# Reviewing a minibinder against a Lachnospiraceae N-acetyltransferase

Target, an N-acetyltransferase from Lachnospiraceae (possibly one domain of it): MNLIYETNRLYLSVLNEKYASNVLDFYLNDKELFEKYEPQRTLNFYTRTYQKANLNFEYQLFIKSASIRFWVFEKTQPEKIIGSISFLNIQRNAFQSCQLGYKFASAFHHRGYATEALKKGIDIIFSELGLHRIEAFVLPENLPSKKVLERLDFAFEGTCKDYAFLQGEWRTHERFALCNF

Starting design, a 67-residue minibinder: MKELFKELAEFLKNDEAFENFLEDTKDPFYGLDLSVFSKEQILEFVSYFPPEKRKRILEAWEEAKKR

In silico complex, binder last:
Amino acid sequence: MNLIYETNRLYLSVLNEKYASNVLDFYLNDKELFEKYEPQRTLNFYTRTYQKANLNFEYQLFIKSASIRFWVFEKTQPEKIIGSISFLNIQRNAFQSCQLGYKFASAFHHRGYATEALKKGIDIIFSELGLHRIEAFVLPENLPSKKVLERLDFAFEGTCKDYAFLQGEWRTHERFALCNF
Amino acid sequence: MKELFKELAEFLKNDEAFENFLEDTKDPFYGLDLSVFSKEQILEFVSYFPPEKRKRILEAWEEAKKR
Repeated sequence: MNLIYETNRLYLSVLNEKYASNVLDFYLNDKELFEKYEPQRTLNFYTRTYQKANLNFEYQLFIKSASIRFWVFEKTQPEKIIGSISFLNIQRNAFQSCQLGYKFASAFHHRGYATEALKKGIDIIFSELGLHRIEAFVLPENLPSKKVLERLDFAFEGTCKDYAFLQGEWRTHERFALCNF
Repeated sequence: MKELFKELAEFLKNDEAFENFLEDTKDPFYGLDLSVFSKEQILEFVSYFPPEKRKRILEAWEEAKKR
């Protein structure tokens, strides 16, 4: 597995801690958007020190093939992070599966970037890691995310009651999956 | 990794930052994953802290390994 992949318009890259400031800016610029569908972060999250530590931790998980995050860049502006796609909780043996997540900077929405990046990331997961199944868990009201999953041919599988604790309450999610045929 | 541990320990001298760090390791979905540390690595990390903080970090590490 490589540290860098590309599509027609994008680079997908596993980053080290030297990118901590770029990652921090990405999170700060869209903090309200990202926190809408994700757990509340402590103030530590919004520091360079935290992001440096987290990038190092994520690199260790990548080496172990336990979880993978690709940071997304436009080829024309390769210094600016525009999004990330992640493949978390990589399971082997009988399961051969992982969980998909993604987020993109609001300034880069509606350009087909999420679909382009995810198509490449899914291909890497299926062809290079040989996984069979990719799951995604989405809040029912997160219609933009569900539309991306539909374009990627994910199938709805049902509801997961009280799947995650978000902002003081347990939230039901919808499960979608894509299998490697 | 040694330089990262020193920088993180310096940041965590602030008590609010330390409590936030421990809270960040408890989140089953989005927190810092201490399970990436081997026993050798976590023992090196805690060596930068006074004994009470060492105990709390080691407990968080043990909890993370159960997940």

The site ran from a target loop, E38 to T42, across a mostly helical surface extending to K64, with strand residues L88 and Q99 nearby. The binder's first helix lay against target T47 to N56, and its second helix met T42 and N44. A long binder loop reached from target P39 to F57 and L61.

All structures and binding outcomes here came from prediction, and none was measured. Each variant was built on and compared with the baseline, the best design up to that point.

## The first helix and the loop's edge

F11→L gave a predicted loss. In the binder's first helix, F11 had rested against target N44, T47 and T49, whereas leucine reached only T49. Binder N20, E23 and D24 also lost packing around target T42 and N44, although D24 gained a hydrogen bond to Y50. The shorter, branched side chain probably could not span this shallow surface.

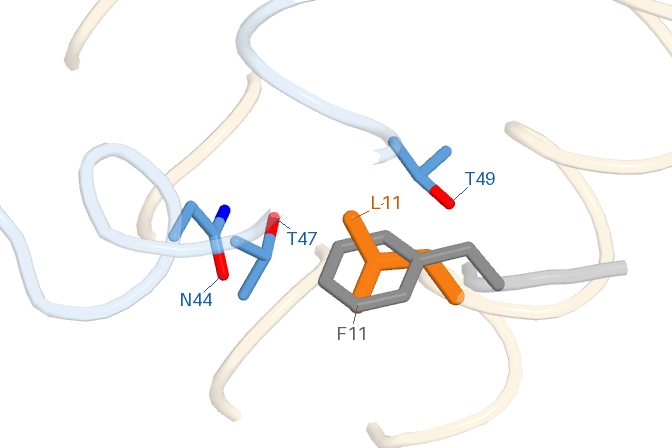
F11→L beside target N44, T47 and T49, with the old side chain in gray, the new one in orange and target residues in blue. The close-ups each come from a single predicted structure, whose polar contacts are dashed; the description keeps to bonds found in a majority of the models.

L8→K, one turn earlier, was strongly disfavored by the calculation. Leucine had packed against target A53, and with lysine the complex could not be placed reliably. A positive charge may be poorly suited to a spot facing an alanine methyl group, close to target R48 and K52.

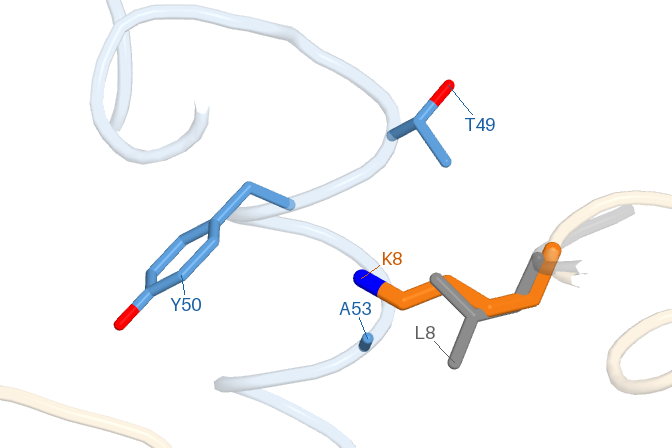
L8→K overlaid on the earlier pose, with target T49, Y50 and A53.

F29→M, in the long loop, produced a predicted gain and became the baseline. Phenylalanine had found no consistent partner, but methionine packed against target L88. Its flexible, nonpolar chain plausibly reached a surface that the rigid ring could not. The gain came despite lost packing between binder L8 and target A53, and between binder Y30 and target R41.

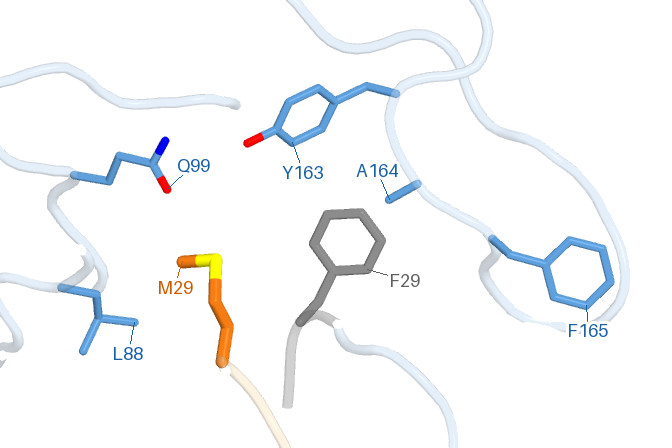
F29→M with target L88, Q99, Y163, A164 and F165.

## The surface around target N44

Combining F11→L, D27→N and R56→K led to a large predicted loss. L11 only grazed target T47 and T49, and binder N20 and E23 lost their hold on N44 and T42. Loop residue 27 remained marginal to target P39, and residue 56, in the fourth helix, stayed off the interface. Leucine was the likeliest cause given its earlier result, though this variant could not separate the mutations.

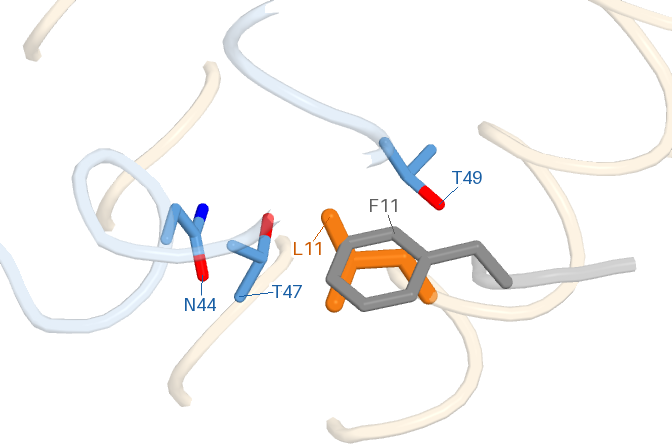
F11→L in the combined variant, with target N44, T47 and T49.

With D24→N alone, the design was expected to be a much weaker binder. This second-helix aspartate had hydrogen-bonded to target T42 and packed against T42 and Y50; asparagine left no dependable binding arrangement. The two are almost the same size, which suggested that the charge or hydrogen-bond-accepting ability of the carboxylate mattered.

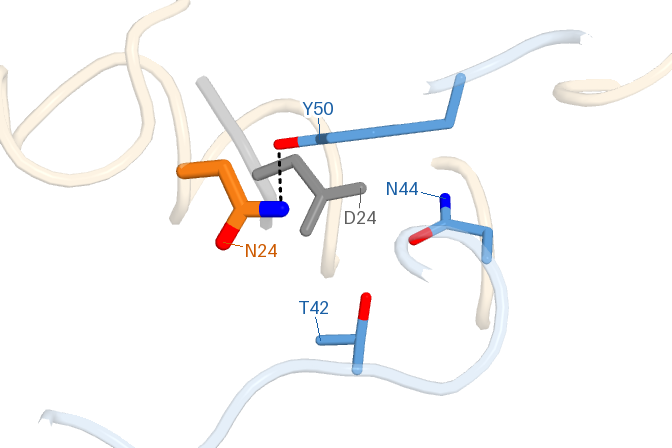
D24→N with target T42, N44 and Y50.

F11→L by itself, now on the M29 baseline, was heavily disfavored by the calculation. Leucine again kept only target T49, while binder N20 came away from N44 and E23 from T42. A hydrogen bond gained between binder D24 and target Y50 did not compensate. The recurring pattern implied that residue 11 also influenced how the neighboring helix sat.

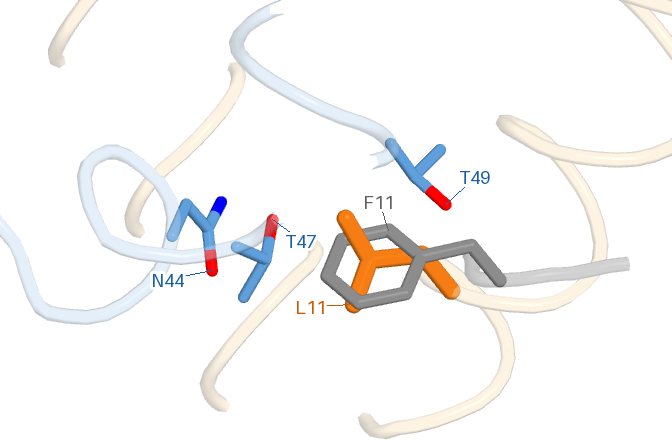
F11→L on the M29 baseline, with target N44, T47 and T49.

The variant carrying F11→M, F37→L and R56→K was favored by the calculation, and all three mutations were carried forward. M11 gave up target N44 but kept both T47 and T49, perhaps because an unbranched chain reaches farther than leucine. Binder E7 and L8 gained packing on T49, and E7 also hydrogen-bonded to it, although N20 lost its hydrogen bond to N44. At the end of the loop, L37 still met target F57, while K56 had no steady partner. The first helix appeared better seated, but no single mutation could be credited.

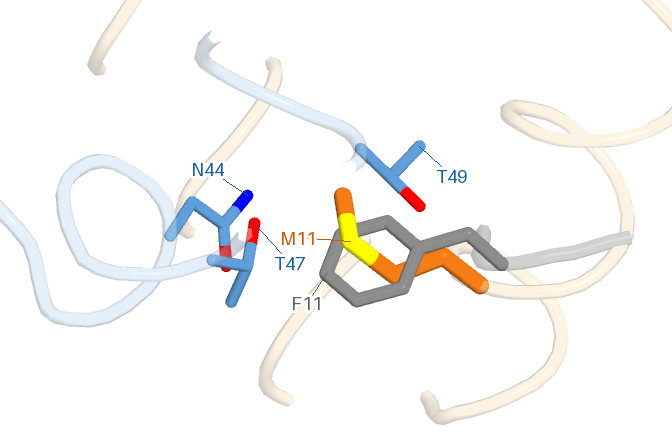
F11→M with target N44, T47 and T49.

## The second helix and the long loop

D33→N made essentially no predicted difference and was not kept. Both side chains merely brushed target F57 and L61, so this loop position seemed to have little use for its charge. An added contact between binder M29 and target Q99 brought no evident benefit.

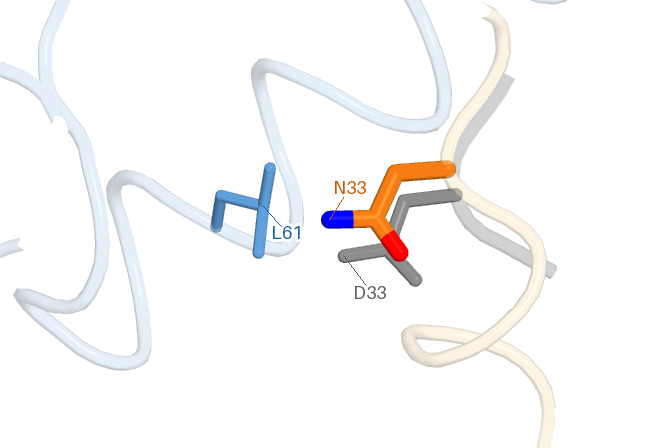
D33→N beside target L61.

A large predicted loss followed N20→M, D24→Y and D33→T, which together left the binder's placement uncertain. N20 had packed against target T42 and N44, and D24 in this baseline hydrogen-bonded to both, while D33 was peripheral. Replacing compact polar residues with bulkier ones probably disrupted this patch. The earlier sensitivity of D24 made tyrosine a suspect, without isolating it.

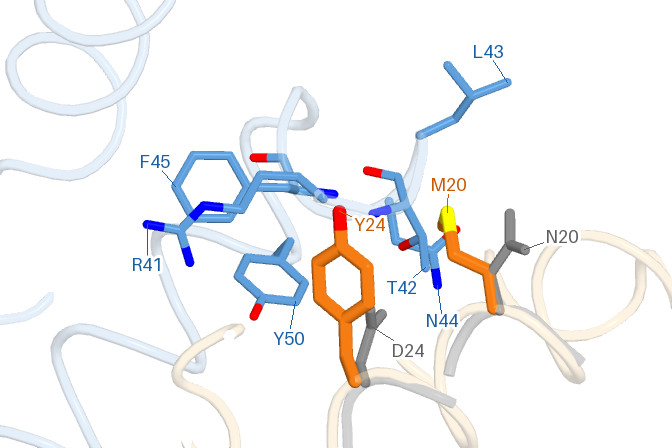
D24→Y and N20→M overlaid on the earlier pose, with target R41, T42, L43, N44, F45 and Y50.

The calculation disfavored N20→Q. Glutamine preserved the packing against target T42 and N44 and added hydrogen bonds to the backbone of L43 and N44. However, binder E23 lost contact with T42, and D24 lost its hydrogen bond to N44. The extra methylene may have won its new bonds by displacing its neighbors.

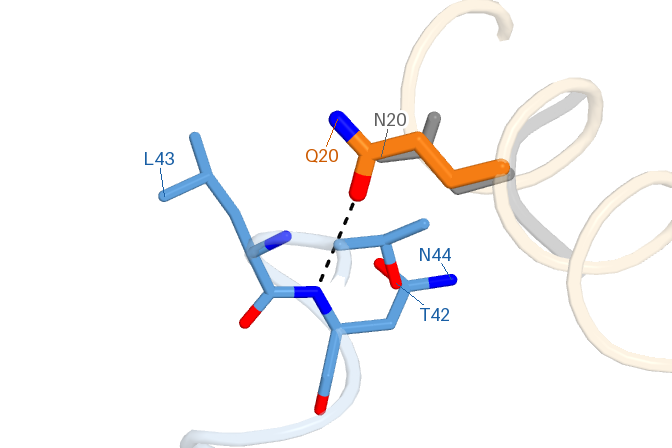
N20→Q with target T42, L43 and N44.

Y30→Q was expected to make a weaker binder. The loop tyrosine had lain across target E38, P39 and R41, with a backbone hydrogen bond to R41. Glutamine hydrogen-bonded to R41 but packed only on P39, and both binder N20 packing and the D24 hydrogen bond at target N44 disappeared. A broad ring likely covered the proline and adjacent side chains better than a slender amide.

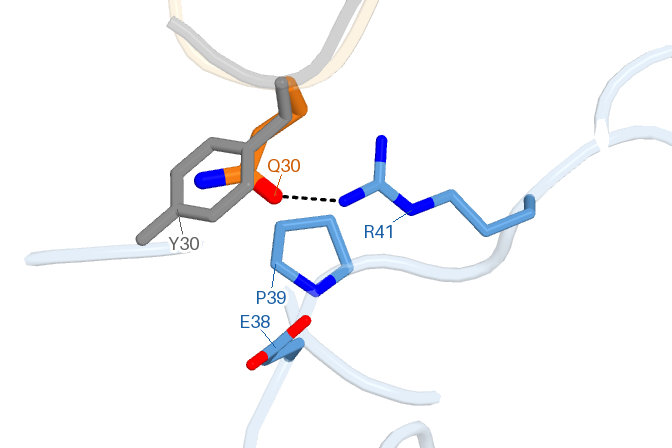
Y30→Q with target E38, P39 and R41.

Together, E7→S, M29→N and Y30→K were sharply disfavored by the calculation, and no trustworthy complex emerged. In the first helix, E7 had formed salt bridges with target R48 and K52, which serine cannot do. The loop mutations offered a polar amide to target L88 and put a positive charge near R41 in place of the ring. Any of these could have contributed.

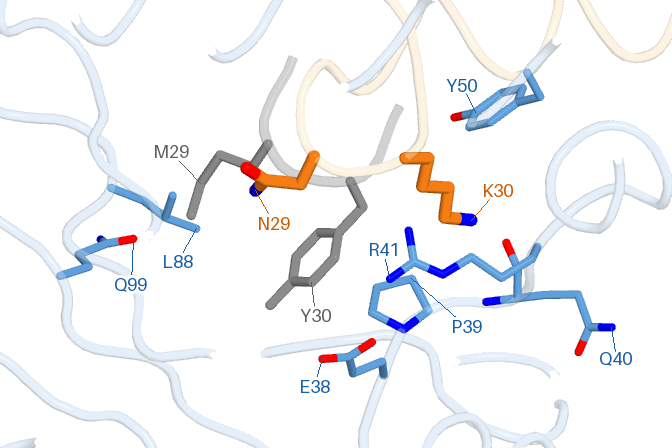
Y30→K and M29→N overlaid on the earlier pose, with target E38, P39, Q40, R41, Y50, L88 and Q99.

## The target's helical face and the rim

L4→I, L12→G and V36→T added up to a large predicted loss. I4 retained the first helix's contacts with target K52, A53 and N56, while G12 lost a faint contact with N44. In the loop, T36 kept L61 and gained a backbone hydrogen bond to K64, but let go of F57 and Q60. Binder E7 and L8 also left target T49, although M1 picked up F57. Glycine may have loosened the helix, and threonine may have been too polar for the F57 patch; their effects were not separated.

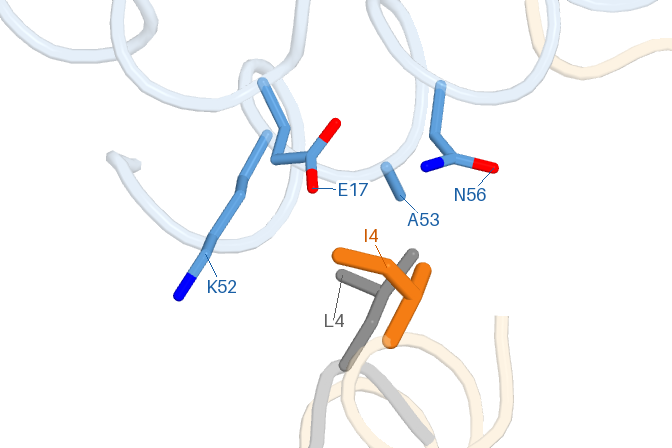
L4→I with target E17, K52, A53 and N56.

L32→Y, in the middle of the loop, was expected to yield a far weaker binder. Tyrosine touched the same target residues as leucine: Y50, A53, N54 and F57. The only contact lost was the hydrogen bond from binder D24 to target N44. Crowding by the larger ring was possible, but the contacts did not explain the size of the loss.

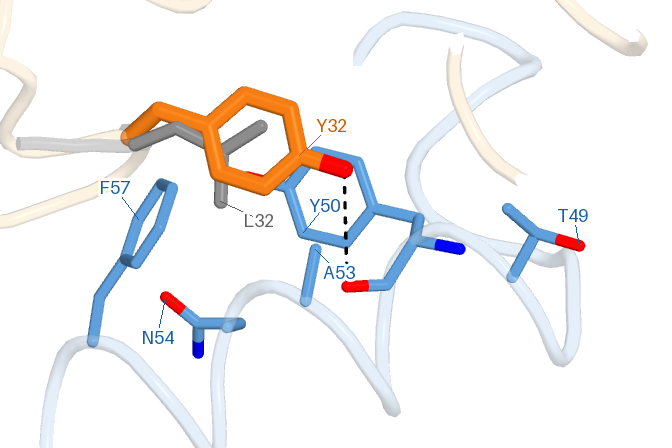
L32→Y with target T49, Y50, A53, N54 and F57.

The calculation strongly disfavored the set N20→E, D33→Q and L37→H, for which the binding geometry was unresolved. Glutamate put a longer, charged chain at target T42 and N44, close to the binder's own E23 and D24. Histidine made the contact with target F57 more polar. Either seemed a likelier cause than the change at peripheral residue 33.

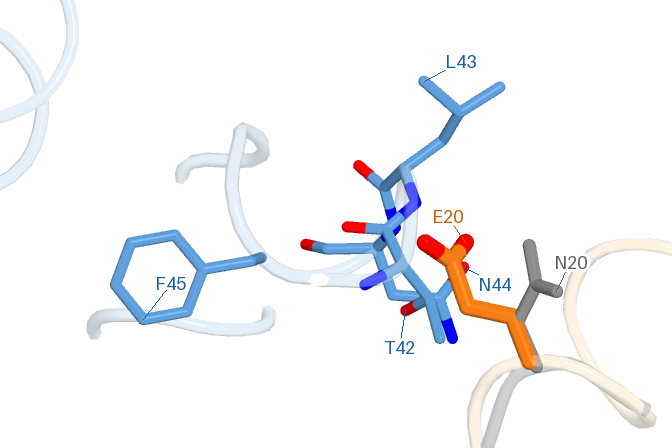
N20→E overlaid on the earlier pose, with target T42, L43, N44 and F45.

M11→S, G31→W and V36→A also brought a large predicted loss, with no convincing fit to the target. Serine and alanine removed much of the bulk that had covered target T47 and T49, and F57, Q60 and L61, respectively. G31 had only skimmed target Y50 and N54, but tryptophan could have clashed there or distorted the loop. The individual costs remained unknown.

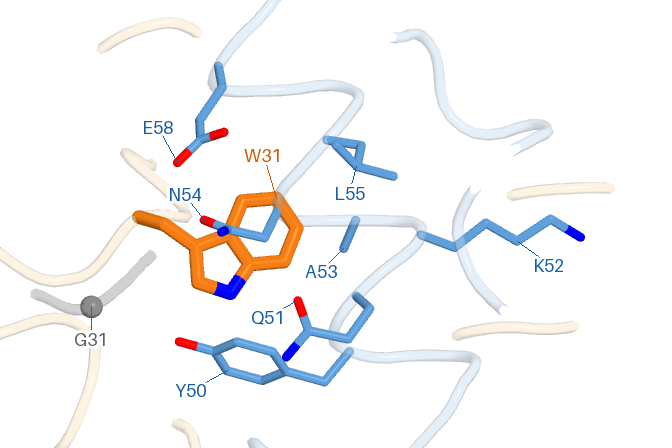
G31→W overlaid on the earlier pose, with target Y50, Q51, K52, A53, N54, L55 and E58.

E16→D left predicted binding about level, and the baseline stood. This second-helix glutamate had scarcely reached target L43, and the shorter aspartate made no regular contact. The position apparently contributed little either way.

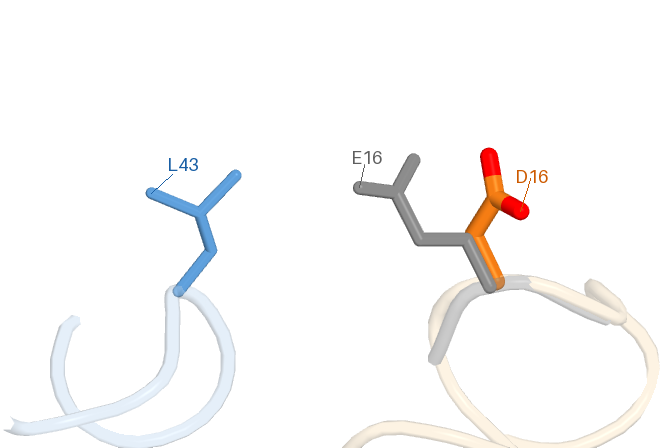
E16→D beside target L43.

## The resulting interface

The best design carried F11→M, F29→M, F37→L and R56→K. It was expected to be a much stronger binder than the starting design, and its interface was predicted with confidence.

Final design: MKELFKELAEMLKNDEAFENFLEDTKDPMYGLDLSVLSKEQILEFVSYFPPEKRKKILEAWEEAKKR

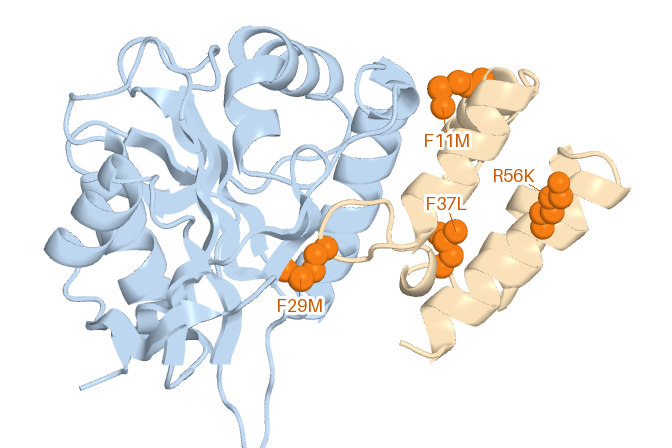
The whole final complex, with the target in pale blue, the binder in pale orange and side chains that differ from the start as orange spheres.

## What this target asks of a binder

Along the binder's first helix, the predictions favored nonpolar residues at positions 4, 8 and 11, covering the target from T47 to N56. Position 11 did best with enough reach for both T47 and T49, as phenylalanine and methionine had; leucine there and lysine at 8 were disfavored. E7 complemented target R48 and K52, though its contribution was never tested alone.

Against target T42 and N44, the calculations preferred compact polar side chains: asparagine at binder position 20 and, especially, aspartate at 24. Even lengthening the former or neutralizing the latter incurred a predicted loss.

In the binder's loop, the predictions favored methionine at 29 for target L88, tyrosine at 30 across E38, P39 and R41, and leucine over tyrosine at 32. Nonpolar L34, V36 and L37 covered target F57, and variants that made 36 or 37 more polar were disfavored, always alongside other mutations. Rim positions 16 and 33 accepted conservative changes without predicted benefit. Overall, the calculations favored preserving these patches together and argued against adding a hydrogen bond at the expense of neighboring contacts.